# A nanobody against the helical surface of scallop cytoglobin-1

The site on cytoglobin-1 from scallops (Pectinidae) posed a problem of mixed chemistry. Its helices displayed hydrophobic side chains among polar and charged ones, so a nanobody had to cover nonpolar surface without stranding groups that needed water or a hydrogen-bond partner. All structures and outcomes here are predictions, with no affinity measurements behind them.

Target sequence: MGNVPGHCLGRNRNRLSSYLTPAEKIILRTTLELIKDDLHDLGVIVFVRFFETEPKLKRLFPKIVRVNENNELELEMDGEMLRKHGHNVMHTLGGAIENMEESDFMNTVIIAIGSTHVRRKVKGKMLYHLWPSLDYGLRDVLQERYTREVAAAWKKLFYYTINQMRRGMKASKFGINKATDV

Starting nanobody: EVQLVESGGGVVQPGGSLRLSCAASGFTIEDYNMYWYRQAAGIERELIASILAPDITYYVDSVKGRFTISRDNSENTMYLQMNSLRAEDTGLYYCARNDFPATDFSLGGALKFGYWGQGTLVTVSS

This is the structural model for those sequences.
């Protein structure tokens, strides 16, 4: 029943910088600097793990997988499209950390990314299925530096990002374009 | 041969209106995120508005409620309607496009622009 004209992009509860504590901001910035040169490879690790744990979701990525002679989905051997998608995912999370104080524009971009997923039959709840694989990839790269506090901060960032993407998915699905004031 | 050509700039009194156009060629405008920047004398270019695929708009606070970004896909042209103009709106206005289509972009790449127009000058003076 909450009728919100202009869609709540500019509200304080929808700002990453207000959602995170100062300690969480430091953790995210510090750990991003440790993995910044590895984001491309980390993206690959995350998506390989994702398809190992969620094999039925391969069908959502027809450019990355093929059907073998046993009617099973396989990853493409060179993995160029896998690397590209993993790269984009990790650079969106990295970009959110780097731009957390510019939350209005950042949210607008993330919402737009979410809107592009509607045509691919990706349901909003499916996006959360990536967290266990992201958690795995972060643990693999950071090792003993991946403490409970680090994992919690990255999980908050991930869920915030997914929640903003879902706002874009909902607006696109209903054909209502009230994402900004005019 | 991607090209962006701005037009519609000119001299206007405070409180007046102008409509800027950014005619695109070499690509389909609806497939890309598009941006308006302005540059006042002695200042770096600043983002003022964007239209992100499919049609999500963003405005900086200084122009909200006064400026409207839009596009006409059949004309392959983006527009900036500027109302209630102020002296501080004086500057060179550029349109810009990301390097990659909207379906292949990330937040880290959303502000990387390889394609710019030449700019159109807007002067607000009494």
């Amino acid at each position: 029943m909450g009728n919100v004209p202009g869609h709540c992009l500019g509200r304080n509860r929808n700002r990453l910088s207000s959602y995170l504590t100062p300690a969480e901001k430091i953790i995210l910035r510090t750990t991003l600097e440790l993995i910044k040169d590895d984001l491309h490879d980390l993206g690959v690790i995350v998506f390989v793990r994702f398809f190992e744990t969620e094999p039925k979701l391969k069908r959502l990525f027809p450019k990355i997988v093929r059907v073998n002679e046993n009617n099973e989905l396989e990853l493409e051997m060179d993995g160029e499209m896998l690397r590209k998608h993993g790269h984009n995912v990790m650079h969106t999370l990295g970009g959110a950390i780097e731009n957390m104080e510019e939350s209005d524009f950042m949210n607008t971009v993330i919402i737009a990314i979410g809107s592009t997923h509607v045509r691919r039959k990706v349901k909003g709840k499916m996006l959360y299925h990536l967290w266990p694989s992201l958690d795995y990839g972060l643990r693999d790269v950071l090792q003993e530096r991946y403490t409970r506090e680090v994992a919690a901060a990255w999980k908050k960032l991930f869920y915030y990002t997914i929640n903003q993407m879902r706002r874009g998915m909902k607006a696109s699905k209903f054909g209502i374009n009230k994402a900004t004031d005019v | 041969e991607v090209q962006l050509v701005e037009s519609g700039g000119g001299v206007v009194q405070p409180g007046g209106s102008l409509r800027l156009s950014c005619a695109a060629s070499g690509f389909t405008i609806e497939d890309y995120n598009m941006y308006w920047y302005r540059q006042a004398a002695g200042i770096e270019r600043e983002l003022i508005a964007s239209i992100l695929a499919p049609d999500i708009t963003y405005y900086v606070d200084s122009v909200k409620g006064r400026f409207t970004i839009s596009r006409d896909n059949s004309e392959n042209t983006m527009y900036l309607q500027m109302n209630s103009l102020r002296a501080e709106d004086t500057g060179l206005y550029y349109c810009a496009r990301n390097d990659f289509p909207a379906t292949d972009f990330s937040l880290g790449g959303a502000l990387k622009f390889g394609y710019w127009g030449q700019g159109t000058l807007v002067t607000v003076s009494s």

Numbering runs sequentially along each chain and follows no antibody scheme. Every replacement was made in the binder, and each design was built on and compared with the best so far, called the reference.

## F105→L

Binder F105, in CDR3, rested against target V109 and I113. Predicted affinity rose with leucine, and this design became the reference. Leucine kept both contacts, while binder A110 gained one with target F105. A smaller, more flexible hydrophobe may have let the loop settle more comfortably.

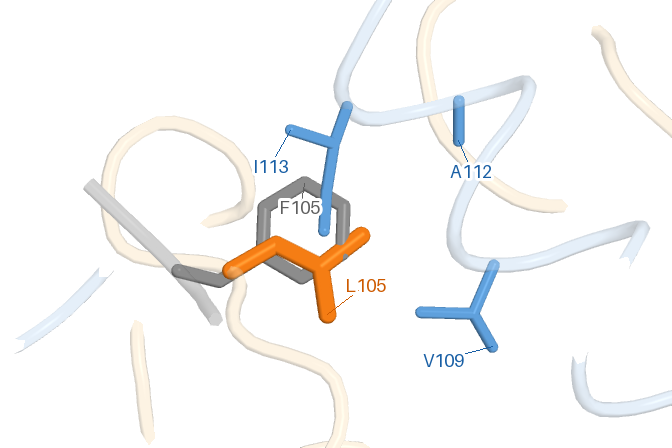
F105→L beside target V109, A112 and I113, with the old side chain gray, the new one orange and target residues blue. The close-ups each come from a single predicted structure, whose polar contacts are dashed; only those that persist from model to model count as bonds in the text.

## Y58→F

In CDR2, Y58 lay across target D104, F105 and T108. Removing its hydroxyl was expected to reduce affinity. Phenylalanine retained those neighbors, but binder L105 lost target V109 and I113. The hydroxyl may have suited this partly polar patch, although no specific hydrogen bond accounted for the result.

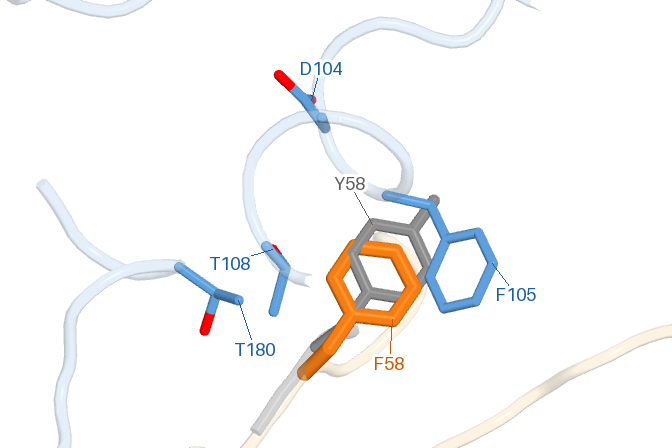
Y58→F with target D104, F105 and T108.

## A53→Q

CDR2 residue A53 only grazed target A112 and S115. Glutamine was disfavored by the calculation. It brushed target A112 and R119, and binder A110 lost its contact with target F105. The longer polar side chain apparently found no interaction to repay the cost of accommodating it.

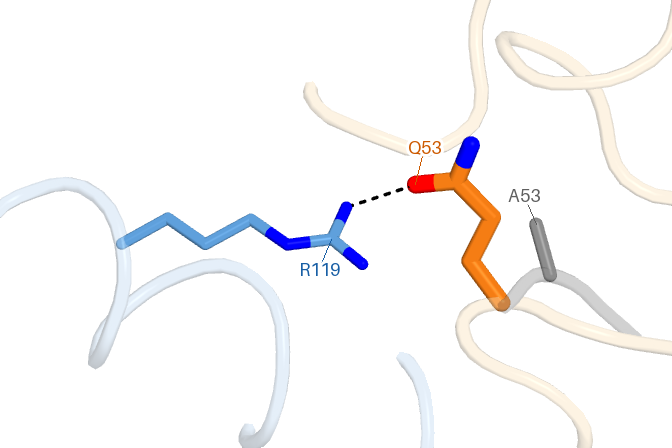
A53→Q near target R119.

## S106→R

S106 of CDR3 sat against target N88 and H91. Predicted affinity fell sharply with arginine, and the complex could not be modelled reliably. A long, charged side chain was probably difficult to fit so close to the helix.

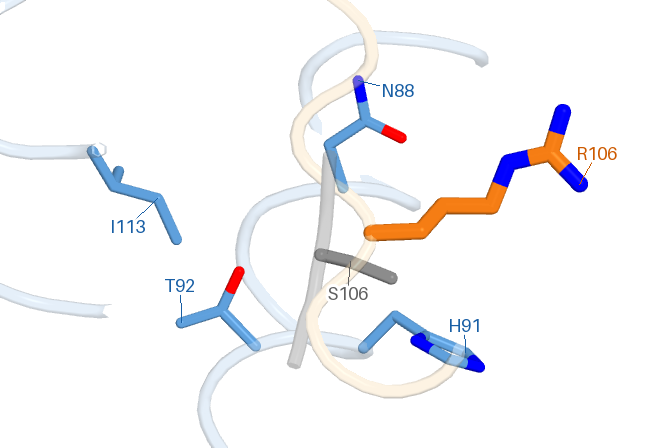
S106→R with target N88, H91, T92 and I113.

## N33→S + S106→T

N33 in CDR1 had no consistent target contact, whereas binder S106 met target N88 and H91. The pair was predicted to be tolerated, with essentially no change, and the reference stayed. S33 likewise lacked a steady partner, and T106 kept both of serine's, suggesting room for an extra methyl. Binder L52 exchanged target A112 for target F105, while binder A53 settled against target A112.

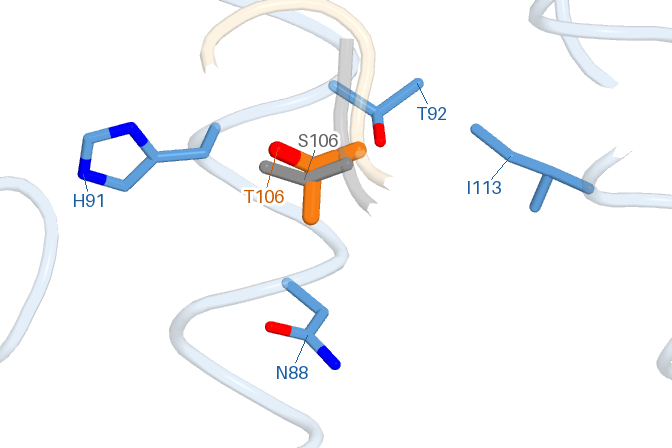
S106→T with target N88, H91, T92 and I113.

## Y58→I

The ring of binder Y58 covered target D104, F105 and T108. Isoleucine was predicted to be severely damaging and gave no dependable binding geometry. Given the milder loss with phenylalanine, both the flat ring and its hydroxyl seemed to contribute.

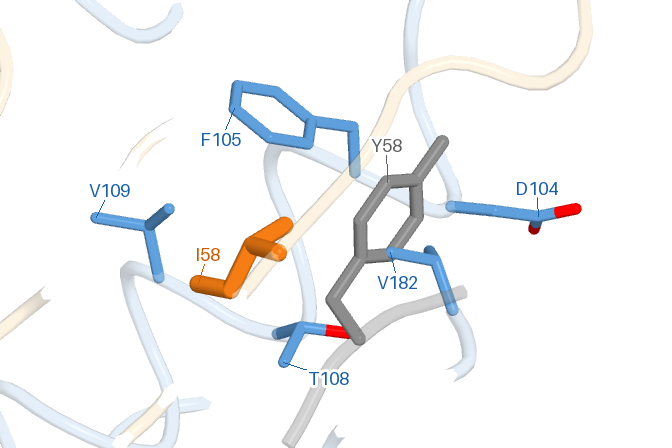
Y58→I beside target D104, F105, T108 and V109.

## L111→N

L111 in CDR3 leaned on target F105. Asparagine was strongly disfavored by the calculation, which left the binder's placement uncertain. An amide is close to leucine in size but costly to remove from water, so it was probably a poor cover for the aromatic ring.

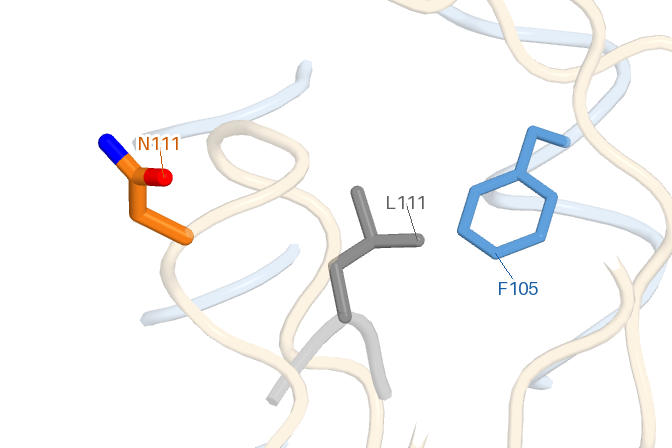
L111→N laid onto the earlier design's pose, beside target F105.

## A110→D + L111→I

Binder A110 contacted target F105 and V109, and binder L111 shared the same phenylalanine. Together the replacements were expected to reduce affinity greatly. No credible complex emerged. A carboxylate against nonpolar surface could have been responsible, as could the altered branching at 111.

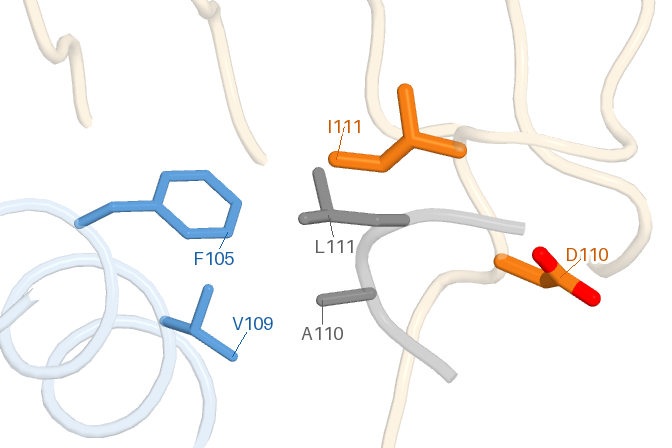
A110→D + L111→I overlaid on the earlier pose, with target F105 and V109.

## I56→L + L105→V

I56 in CDR2 touched target I111 and A112, while binder L105 touched target V109 and I113. Predicted affinity fell steeply, and the interface was unresolved. Both replacements preserved hydrophobic character, which suggested that shape or reach mattered at one or both positions.

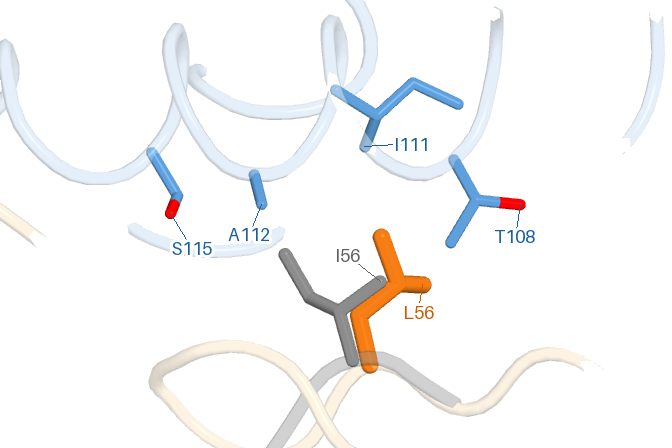
I56→L among target T108, I111, A112 and S115.

## Y58→M + L107→N

Binder Y58 spanned target D104, F105 and T108. CDR3 residue L107 nestled among target T92, G95, A96, M106, V109 and I110, its backbone hydrogen-bonded to T92. The combination was predicted to be highly damaging and yielded no trustworthy structure. Losing the ring and putting an amide into a largely nonpolar pocket were both plausible causes.

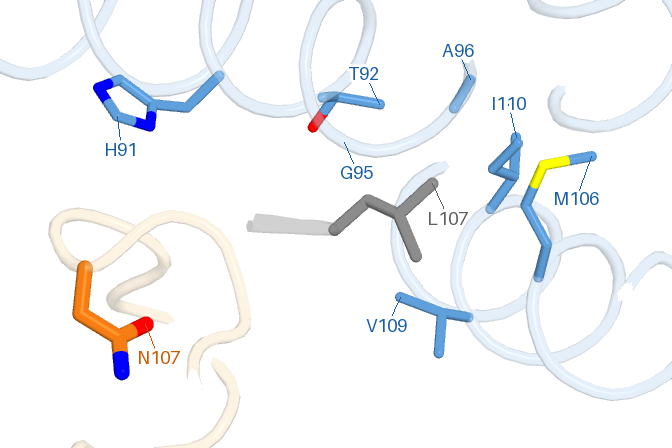
L107→N overlaid on the earlier pose, among target T92, G95, A96, M106, V109 and I110.

## L105→I + G108→S

Binder L105 lay against target V109 and I113, and binder G108 shared a backbone-to-backbone hydrogen bond with target H91. The pair was expected to enhance affinity and became the reference. I105 only skimmed target N88 and I113, while S108 hydrogen-bonded to the backbone of target H91. Binder D61 moved away from the like-charged target D104, although binder A110 lost target F105. A stiffer loop or reduced repulsion may have helped, but neither replacement was tested alone.

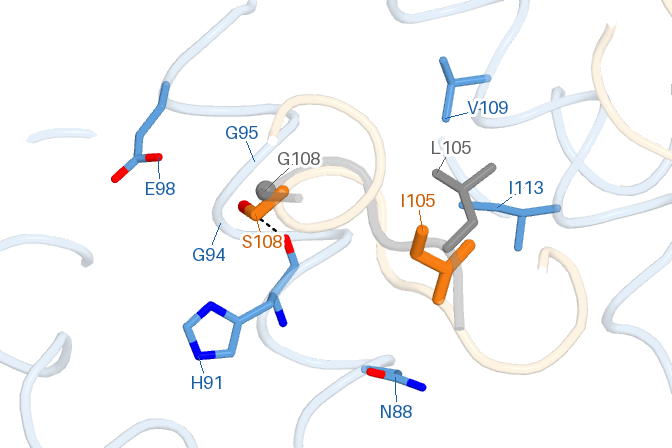
L105→I + G108→S with target N88, H91, V109 and I113.

## A53→L + S106→E

Binder A53 lightly touched target A112, S115 and T116, and binder S106 adjoined target N88 and H91. The calculation heavily disfavored this design and could not place it with confidence. Crowding was a reasonable inference, since longer side chains had already fared poorly at each position separately.

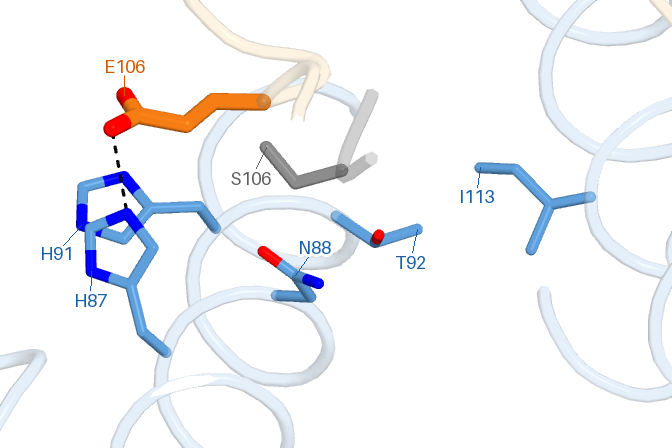
S106→E near target H87, N88, H91 and T92.

## P54→V + G109→Q

P54 in CDR2 made glancing contact with target S115, and G109 in CDR3 had no steady partner. Predicted affinity rose, and both replacements were carried forward. V54 brushed target S115 and S172, and Q109 brushed target H87 and N88. Binder L111 gained target N99, but binder A110 lost target V109 and binder K64 approached the like-charged target R11. These mixed changes did not clearly explain the gain.

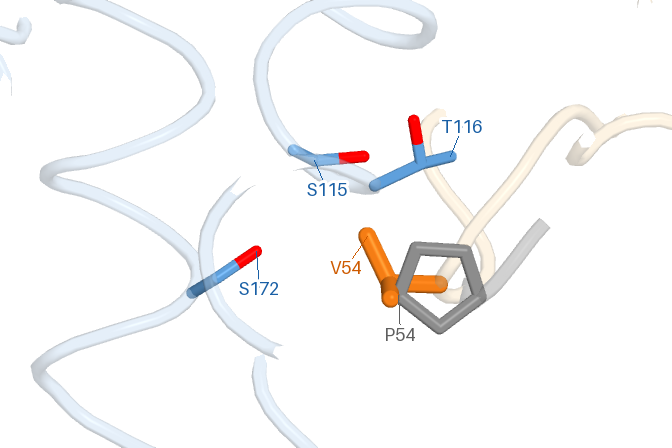
P54→V with target S115, T116 and S172.

## I105→V + S108→K

Binder I105 grazed target N88 and I113, while binder S108 bonded to the backbone of target H91. The replacements were expected to reduce affinity substantially, and no reliable arrangement was found. Lysine may have been too long for its place against the helix, although valine at 105 had also appeared in an earlier disfavored pair.

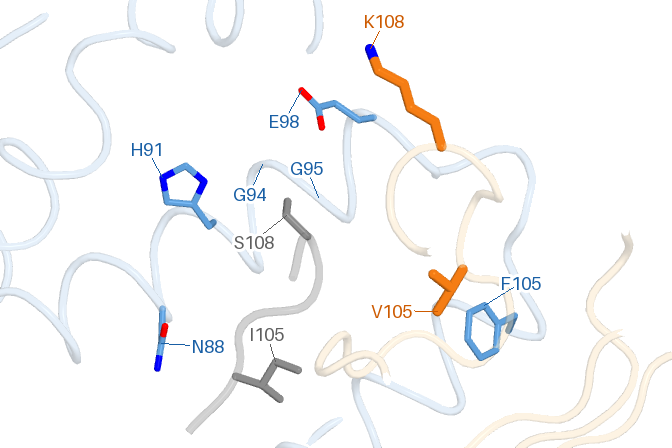
I105→V + S108→K overlaid on the earlier pose, with target N88, H91, G94, G95 and E98.

## Y35→V

Y35 in CDR1 pressed against target F105. Valine was predicted to be advantageous, and this design became the reference. V35 scarcely reached that ring, but binder S50 now contacted it. Binder D104 lost its salt bridge to target K84 and gained backbone hydrogen bonds to target K84 and N88. Removing bulk may have allowed the nanobody to seat itself better.

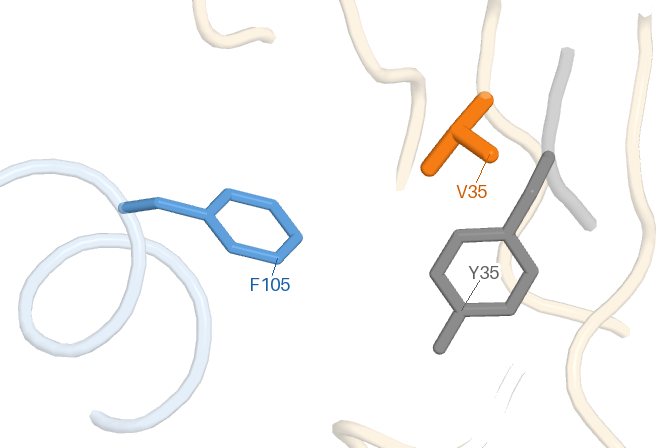
Y35→V beside target F105.

## I105→P + S108→F

Binder I105 remained in light contact with target N88 and I113, and binder S108 held its hydrogen bond to target H91. Predicted affinity fell markedly, leaving no convincing model of the complex. Proline could have distorted the loop, while phenylalanine replaced a small hydroxyl-bearing side chain with a ring that may not have fitted.

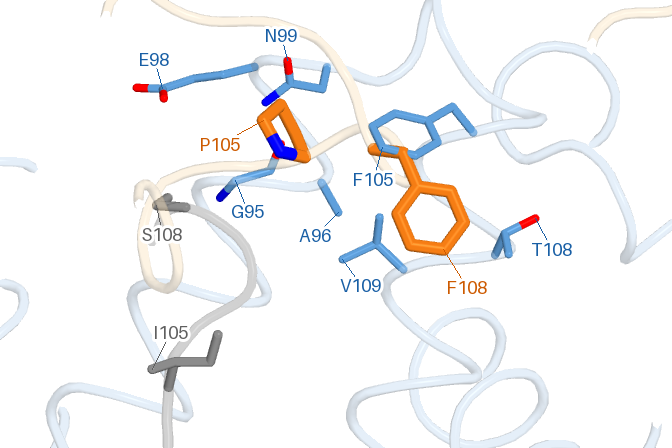
I105→P + S108→F overlaid on the earlier pose, near target G95, E98, N99 and V109.

## I105→P + S106→N

Binder I105 skimmed target N88 and I113, and its neighbor S106 rested on target N88 and H91. The pair was disfavored by the calculation. P105 lay against target I113, and N106 kept serine's contacts while adding a hydrogen bond to target N88. However, binder T103 lost target T116, and binder D104 lost its backbone bond to target K84. The local gains may have come at the expense of the adjoining loop.

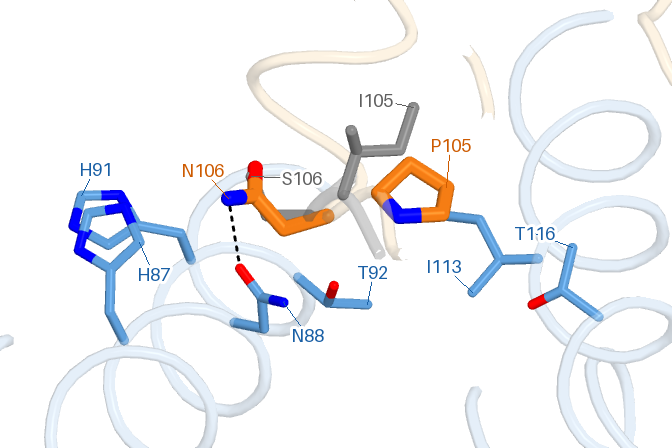
I105→P + S106→N with target N88, H91, I113 and T116.

## The resulting nanobody

The best design overall carried Y35→V + P54→V + F105→I + G108→S + G109→Q, and its predicted affinity was far above that of the start.

Final sequence: EVQLVESGGGVVQPGGSLRLSCAASGFTIEDYNMVWYRQAAGIERELIASILAVDITYYVDSVKGRFTISRDNSENTMYLQMNSLRAEDTGLYYCARNDFPATDISLSQALKFGYWGQGTLVTVSS

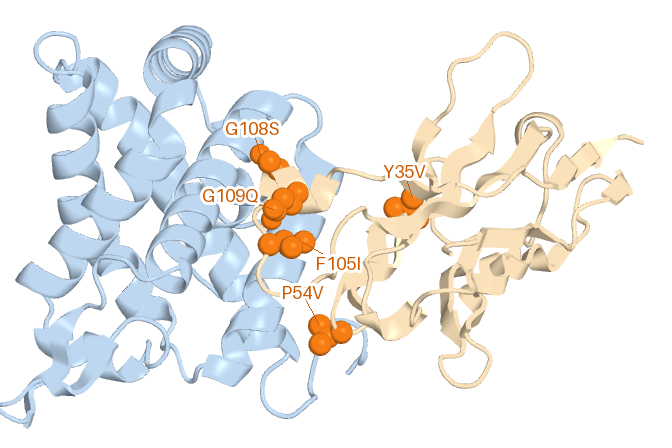
The whole final complex, with the target pale blue, the binder pale orange and side chains differing from the start as orange spheres.

## What this target wants from a binder

The predictions favor a hydrophobic center with polar contacts around it. In the final model, binder L107 filled the pocket formed by target T92, G95, A96, M106, V109, I110 and I113. Binder L47, S50, Y58, L111 and F113 surrounded target F105, while binder L52 and I56 covered the helix around target A112. At the edges, binder D104 formed a salt bridge with target R120, and the backbone of binder V54 hydrogen-bonded to target N177.

On the binder, single replacements support tyrosine at 58, leucine over a polar amide at 111, valine over tyrosine at 35, and small residues at 53 and 106. At 105 the calculation prefers leucine to phenylalanine, and favors isoleucine when paired with serine at 108, which bonds to the target's H91 backbone. V54 and Q109 are likewise supported only as a pair.

The predictions argue against long or charged side chains at binder position 106 and against losing the ring at 58. With less certainty, because the evidence came from paired replacements, they also discourage bulk at 108, polarity at 107, charge at 110, and valine or proline at 105.